Student: The target is a tetratricopeptide repeat protein from Campylobacter: MVKFTLVGYLLGCANLGSLYEQGLGVKKDAQKAGEIWRKACEAKDGMSCFNLGTLYYNAMLGEKDVANAKNYLQKACAYGWNDGCEAAEAIEKAVKR

The starting nanobody, numbered sequentially along its chain, is: QVQLVESGGGLVQAGGSLRLSCAASGRTSLIYYMGWFRQAPGKEREFVAVVKWSNGNTDYAHSVKGRFTISRDNAKNTVYLQMNSLKPEDTAVYYCAVQEIFSVYGRFGYWGQGTQVTVSS

All structures and binding effects here are predictions, and none of these binders has been made or tested.

What does Tyr105Gln do as the first step?

Tutor: Tyr105, in the binder's CDR3, rests against target Met47, Phe50 and Trp81, and its backbone hydrogen-bonds to Tyr9 and Asn51. The mutation is predicted to weaken binding. No reliable pose emerges, perhaps because a polar amide suits those nonpolar neighbors poorly. The starting design remains the template, the best so far, on which each step builds.

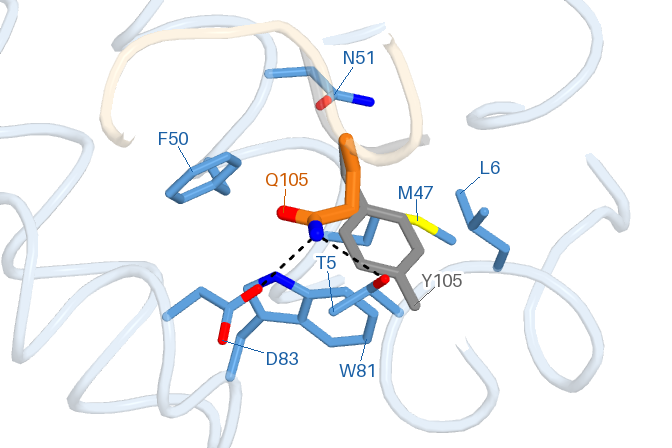
Tyr105Gln near target Met47, Phe50 and Trp81, with the old side chain gray, the new one orange and target residues blue. Each close-up shows one of several predicted models, with close polar atoms joined by dashes; a bond that most other predictions lack is treated as absent in the text.

Student: What about Phe102Ala, also in CDR3?

Tutor: Phe102 nestles among target Tyr57, Ala87, Ala90 and Ile91, with a backbone hydrogen bond to Asn58. Alanine is expected to hurt. The binder's placement becomes uncertain, and a methyl group probably cannot fill the ring's space.

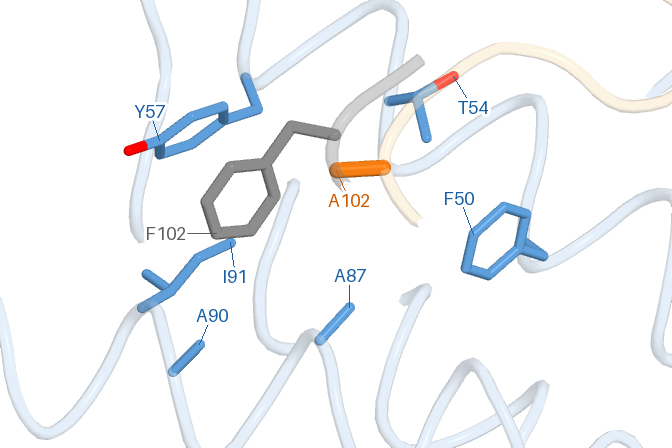
Phe102Ala with target Tyr57, Ala87, Ala90 and Ile91.

Student: And Tyr105Ala?

Tutor: This removes the ring lying against target Met47, Phe50 and Trp81. It is predicted to be beneficial and enters the template. Alanine keeps Met47, Phe50 and the backbone bond to Asn51. The binder shifts, bringing its Phe102 against target Leu73, while its Tyr33 loses a hydrogen bond to Asp83. Given the glutamine result, this site may prefer something small and nonpolar.

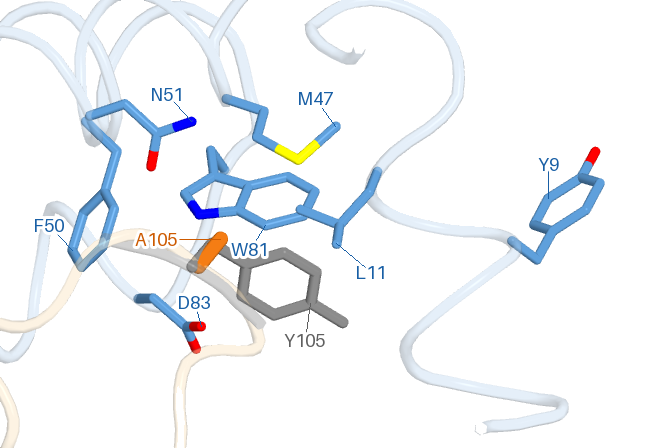
Tyr105Ala beside target Met47, Phe50, Asn51 and Trp81.

Student: How does Arg107Pro fare?

Tutor: Arg107, in CDR3, forms a salt bridge with target Glu21 and leans on Gln22. Proline is predicted to impair binding severely. The complex has no dependable pose. Losing the charge pair and constraining the loop's backbone could both contribute.

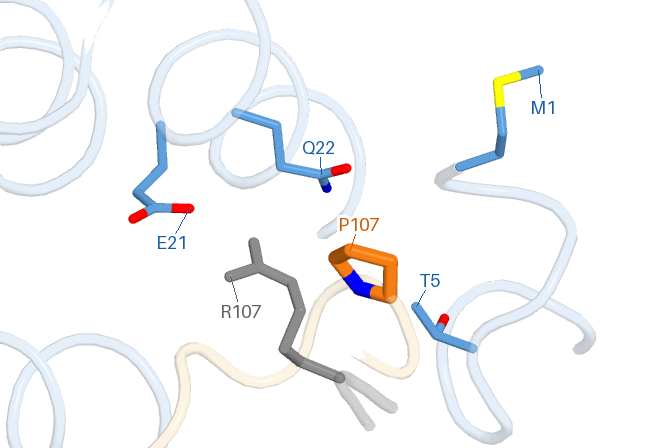
Arg107Pro near target Glu21 and Gln22.

Student: What happens with Phe102Tyr?

Tutor: The template's ring now touches target Tyr57, Leu73, Ala87 and Ile91. Adding a hydroxyl is predicted to be harmful. Tyrosine hydrogen-bonds to the Ile91 backbone, and binder Val50 reaches target Leu6, but the Leu73 contact disappears. The new bond may not repay the cost of putting a polar group in a greasy pocket.

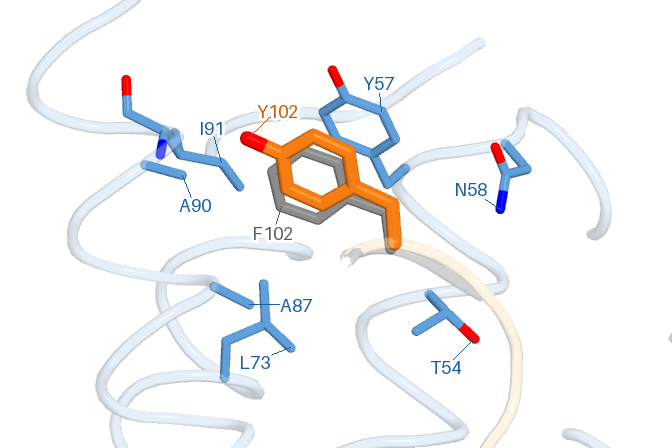
Phe102Tyr among target Tyr57, Leu73, Ala87 and Ile91.

Student: And its neighbor, with Ile101Lys?

Tutor: Ile101 lies against target Glu86 and Ala87. Lysine is expected to hurt. Despite the nearby acid, it finds no lasting partner, and the binder's Tyr32 and Tyr33 rearrange their contacts with target Asp83. Compact nonpolar packing seems more useful here than a flexible charge.

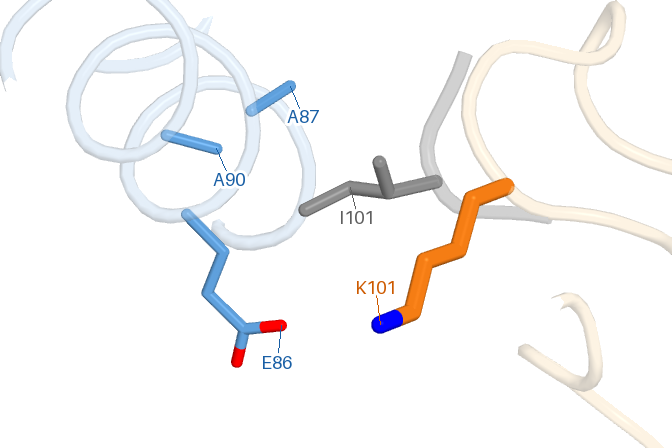
Ile101Lys beside target Glu86 and Ala87.

Student: What does Lys52Arg do?

Tutor: Lys52, in CDR2, makes a salt bridge to target Glu86. The mutation is predicted to be strongly deleterious. Although the charge is preserved, the binder cannot be placed with confidence. Arginine's broad, flat tip may not fit where lysine's small amino group does.

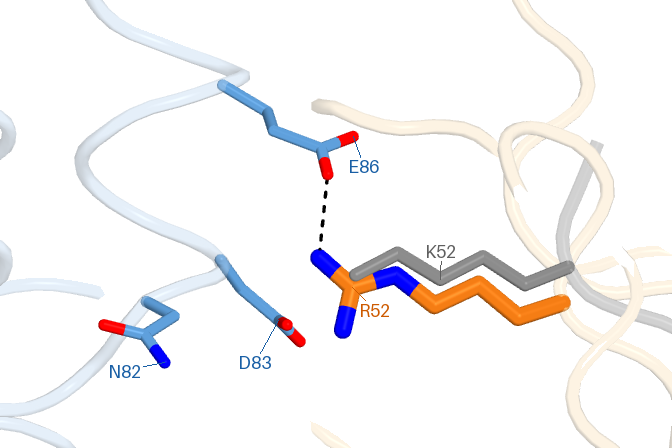
Lys52Arg near target Asp83 and Glu86.

Student: What about Tyr32Ser, in CDR1?

Tutor: Tyr32 hydrogen-bonds to target Asp83 and presses against both Asp83 and Glu86. Serine is predicted to strengthen binding greatly, so it joins Ala105 in the template. It hydrogen-bonds to Glu86, while binder Tyr33 now lies against Asp83 and regains its hydrogen bond there. Removing the bulky ring probably lets both residues settle against the acids.

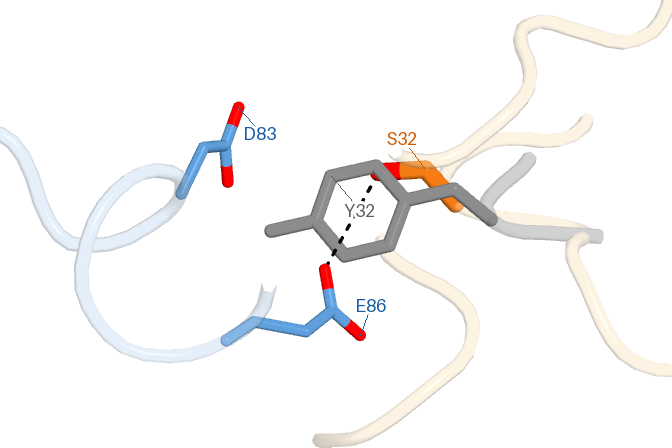
Tyr32Ser with target Asp83 and Glu86.

Student: How does Asp59Ile compare?

Tutor: Asp59, in CDR2, touches target Leu6. Isoleucine is predicted to be neutral, and the template keeps aspartate. The new side chain meets Val7 instead, apparently trading one contact for a similar one.

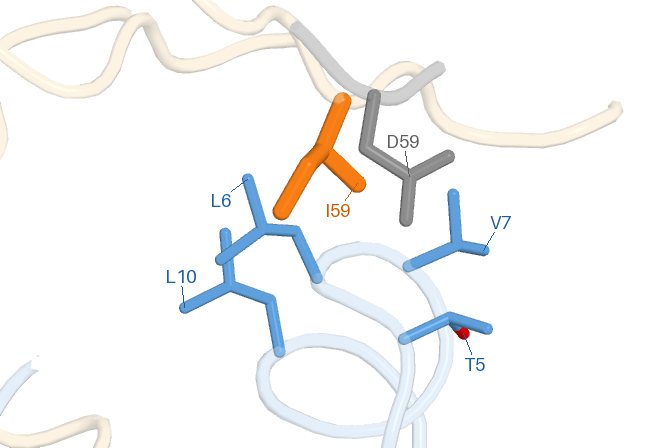
Asp59Ile near target Leu6 and Val7.

Student: And Val104Ile?

Tutor: Val104, in CDR3, sits against target Glu21 and Trp37. The extra carbon is expected neither to help nor to hurt, so valine stays. The pose shifts, with isoleucine touching Trp37, Asn51 and Leu55, and framework Phe47 reaching target Phe4. The site seems to accommodate either branched residue.

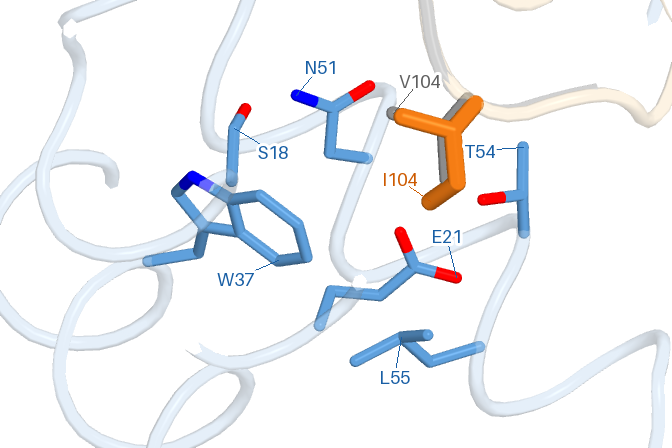
Val104Ile among target Glu21, Trp37, Asn51 and Leu55.

Student: What comes of Ser103Ala?

Tutor: This CDR3 serine only grazes target Phe50 and Thr54. The mutation is predicted to be harmless but brings no gain, and is not kept. Alanine brushes the same residues, suggesting that the hydroxyl contributes little.

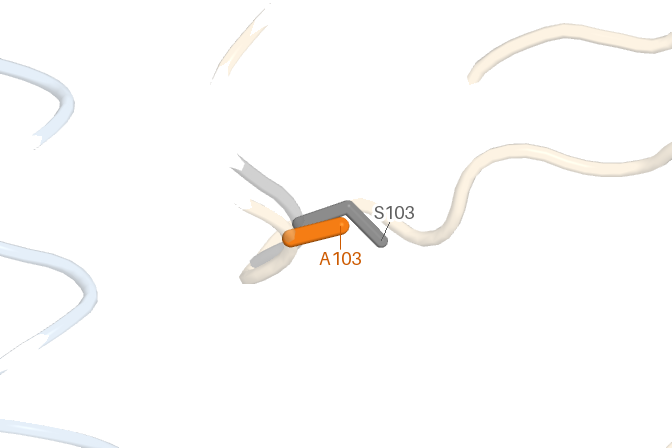
Ser103Ala, with no target residue close enough to be drawn.

Student: What about Ser54Arg?

Tutor: Ser54, in CDR2, makes only glancing contact with target Glu86. Arginine is predicted to improve binding and is carried into the template. It lies along Glu86 and forms a salt bridge with Glu89. Its length and charge probably recruit an acid that serine cannot reach.

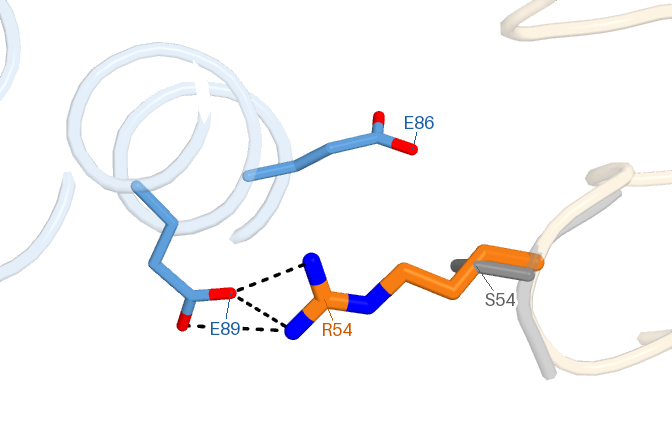
Ser54Arg with target Glu86 and Glu89.

Student: What does Tyr33Gly do?

Tutor: Tyr33, in CDR1, contacts target Leu6, Tyr9, Leu10 and Asp83, and hydrogen-bonds to the last of these. Glycine is expected to hurt badly. It holds no stable contact, and the binder shifts. Binder Ser32 and Lys52 lose their bonds to Glu86, and Asp59 loses one to the Val7 backbone. The ring likely braces both the nonpolar and acidic parts of the interface.

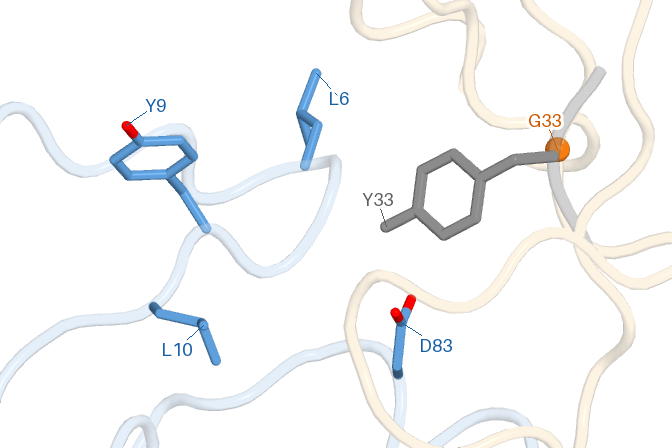
Tyr33Gly near target Leu6, Tyr9, Leu10 and Asp83.

Student: And Ser32Asn?

Tutor: Ser32 donates a hydrogen bond to target Glu86. Asparagine is predicted to weaken binding. It bonds to Asp83 instead, and binder Tyr33 loses its hold on that residue. Binder Ala105 also leaves Phe50, though Arg54 gains a salt bridge to Glu86 and Ile101 touches Asp83. Like the original tyrosine, asparagine may compete with Tyr33 for Asp83.

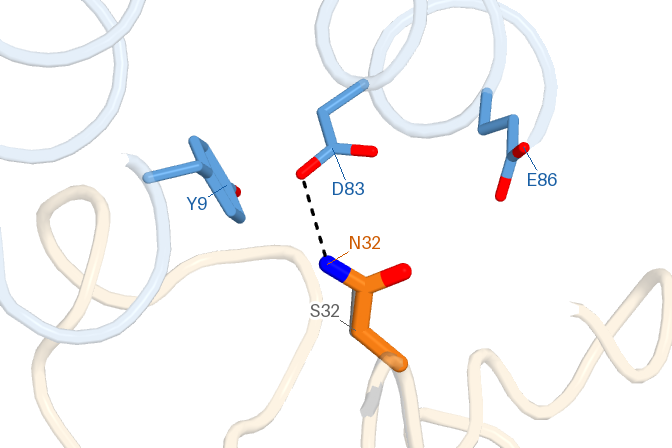
Ser32Asn beside target Asp83 and Glu86.

Student: How does Arg54Pro turn out?

Tutor: Arg54 runs along target Glu86 and pairs with Glu89. Proline is predicted to be deleterious. It scarcely reaches Glu86, much like the earlier serine, which supports the idea that the long, charged side chain provides the benefit.

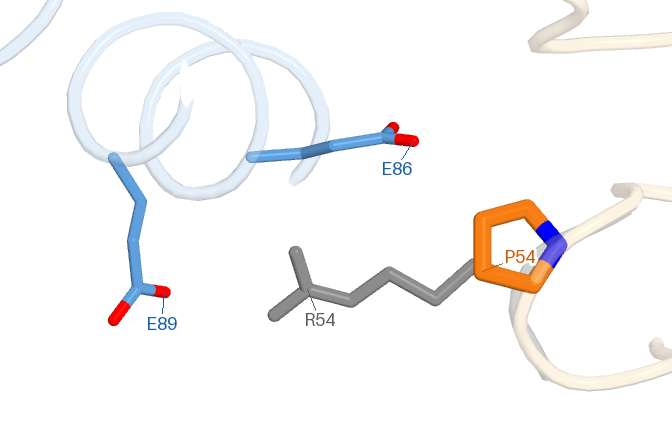
Arg54Pro near target Glu86 and Glu89.

Student: What about Phe102Ile?

Tutor: In this template, Phe102 contacts target Tyr57, Leu73, Ala87, Ala90 and Ile91. Isoleucine is predicted to impair binding. It keeps the backbone bond to Asn58 and picks up Thr54, but loses Leu73 and Ala90. At target Glu86, binder Ser32 loses its hydrogen bond while Arg54 gains a salt bridge. Together with alanine and tyrosine, this suggests a pocket suited to a large, wholly nonpolar ring.

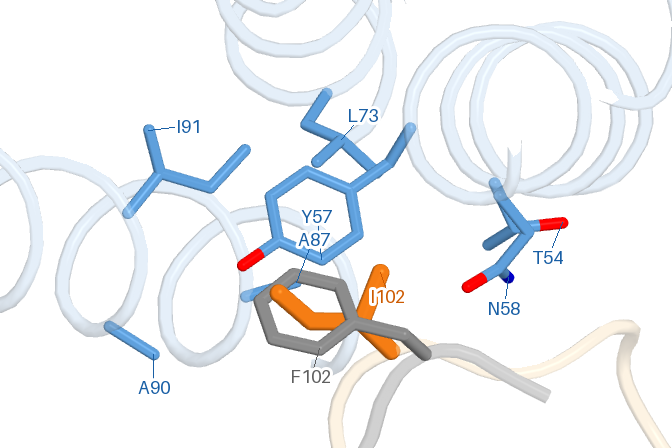
Phe102Ile among target Thr54, Tyr57, Leu73, Ala90 and Ile91.

Student: And Phe108Ile?

Tutor: Phe108, in CDR3, rests on target Leu10. The mutation is expected to hurt. Isoleucine meets Leu6 instead, as does framework Phe37, and the pose shifts. Framework Phe47 parts from target Leu11, and binder Asp59 from Val7. The ring may keep this nonpolar stretch of the target aligned with the binder.

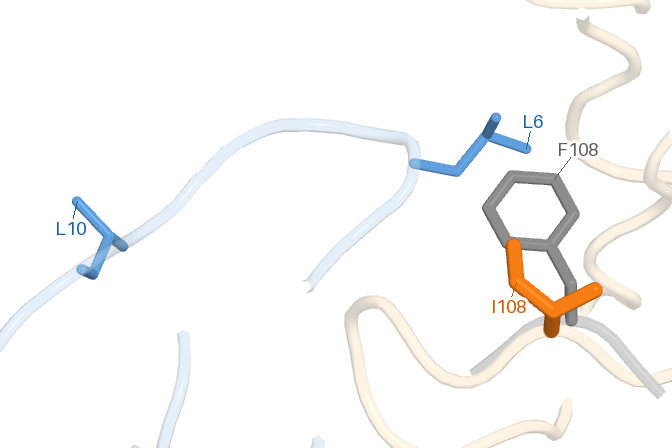
Phe108Ile with target Leu6 and Leu10.

Student: What happens with Lys52His?

Tutor: Lys52 now forms salt bridges with both target Asp83 and Glu86. Histidine is predicted to be harmful. It offers only a hydrogen bond to Glu86, although binder Arg54 gains a salt bridge there. Histidine is shorter and mostly uncharged, so with the arginine result, both lysine's shape and its charge seem to matter.

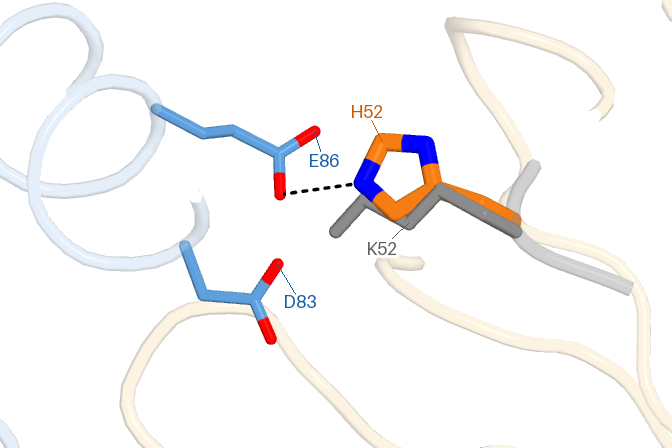
Lys52His beside target Asp83 and Glu86.

Student: What does Ile101Val do?

Tutor: Ile101 still sits against target Glu86 and Ala87. Valine is predicted to be neutral, and the template is unchanged. It keeps both contacts, so unlike lysine, a smaller branched residue appears sufficient.

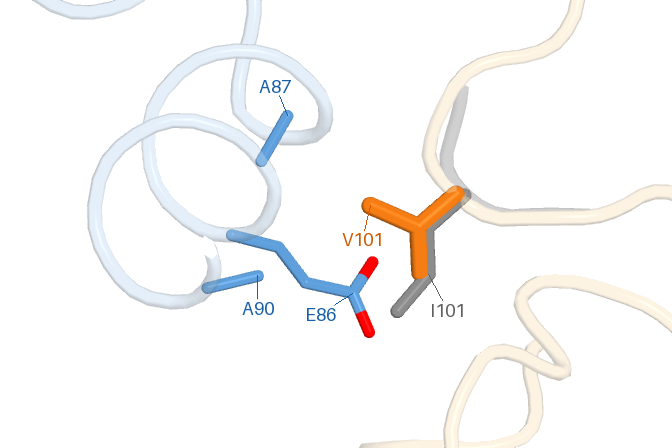
Ile101Val near target Glu86 and Ala87.

Student: Which design is best overall?

Tutor: The template carrying Tyr32Ser, Ser54Arg and Tyr105Ala. It is predicted to bind far better than the start, with a confidently modelled interface.

Its sequence is: QVQLVESGGGLVQAGGSLRLSCAASGRTSLISYMGWFRQAPGKEREFVAVVKWRNGNTDYAHSVKGRFTISRDNAKNTVYLQMNSLKPEDTAVYYCAVQEIFSVAGRFGYWGQGTQVTVSS

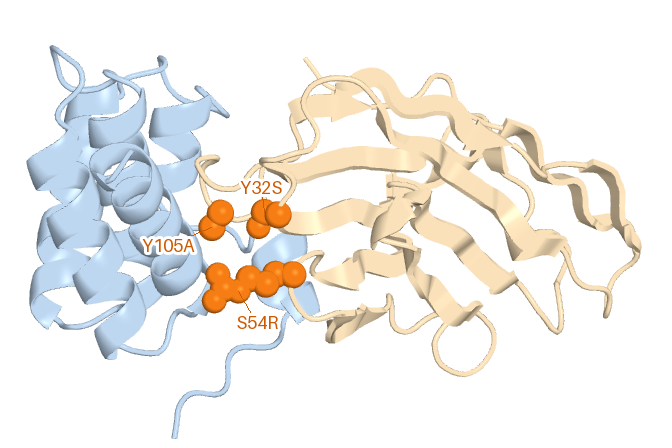
The whole final complex, with the target pale blue, the binder pale orange and the side chains that differ from the start as orange spheres.

Student: What does this target want from a binder?

Tutor: Against the target's acidic Asp83, Glu86 and Glu89, the predictions favor lysine at binder position 52, arginine at 54 and a small serine at 32. Tyr33 links that patch to target Leu6, Tyr9 and Leu10, with binder Phe108 also covering Leu10.

In CDR3, they favor phenylalanine at 102 for the pocket formed by target Tyr57, Leu73, Ala87, Ala90 and Ile91, alanine at 105 against Met47 and Phe50, and arginine at 107 opposite Glu21. Isoleucine or valine serves at 101 and 104, while 59 and 103 tolerate the mutations tried.

They disfavor replacing the rings at 33, 102 or 108 with smaller residues, crowding position 32, and putting proline at 54 or 107. Added polarity at 101, 102 or 105 also fares poorly, as does exchanging Lys52 for histidine or even the like-charged arginine.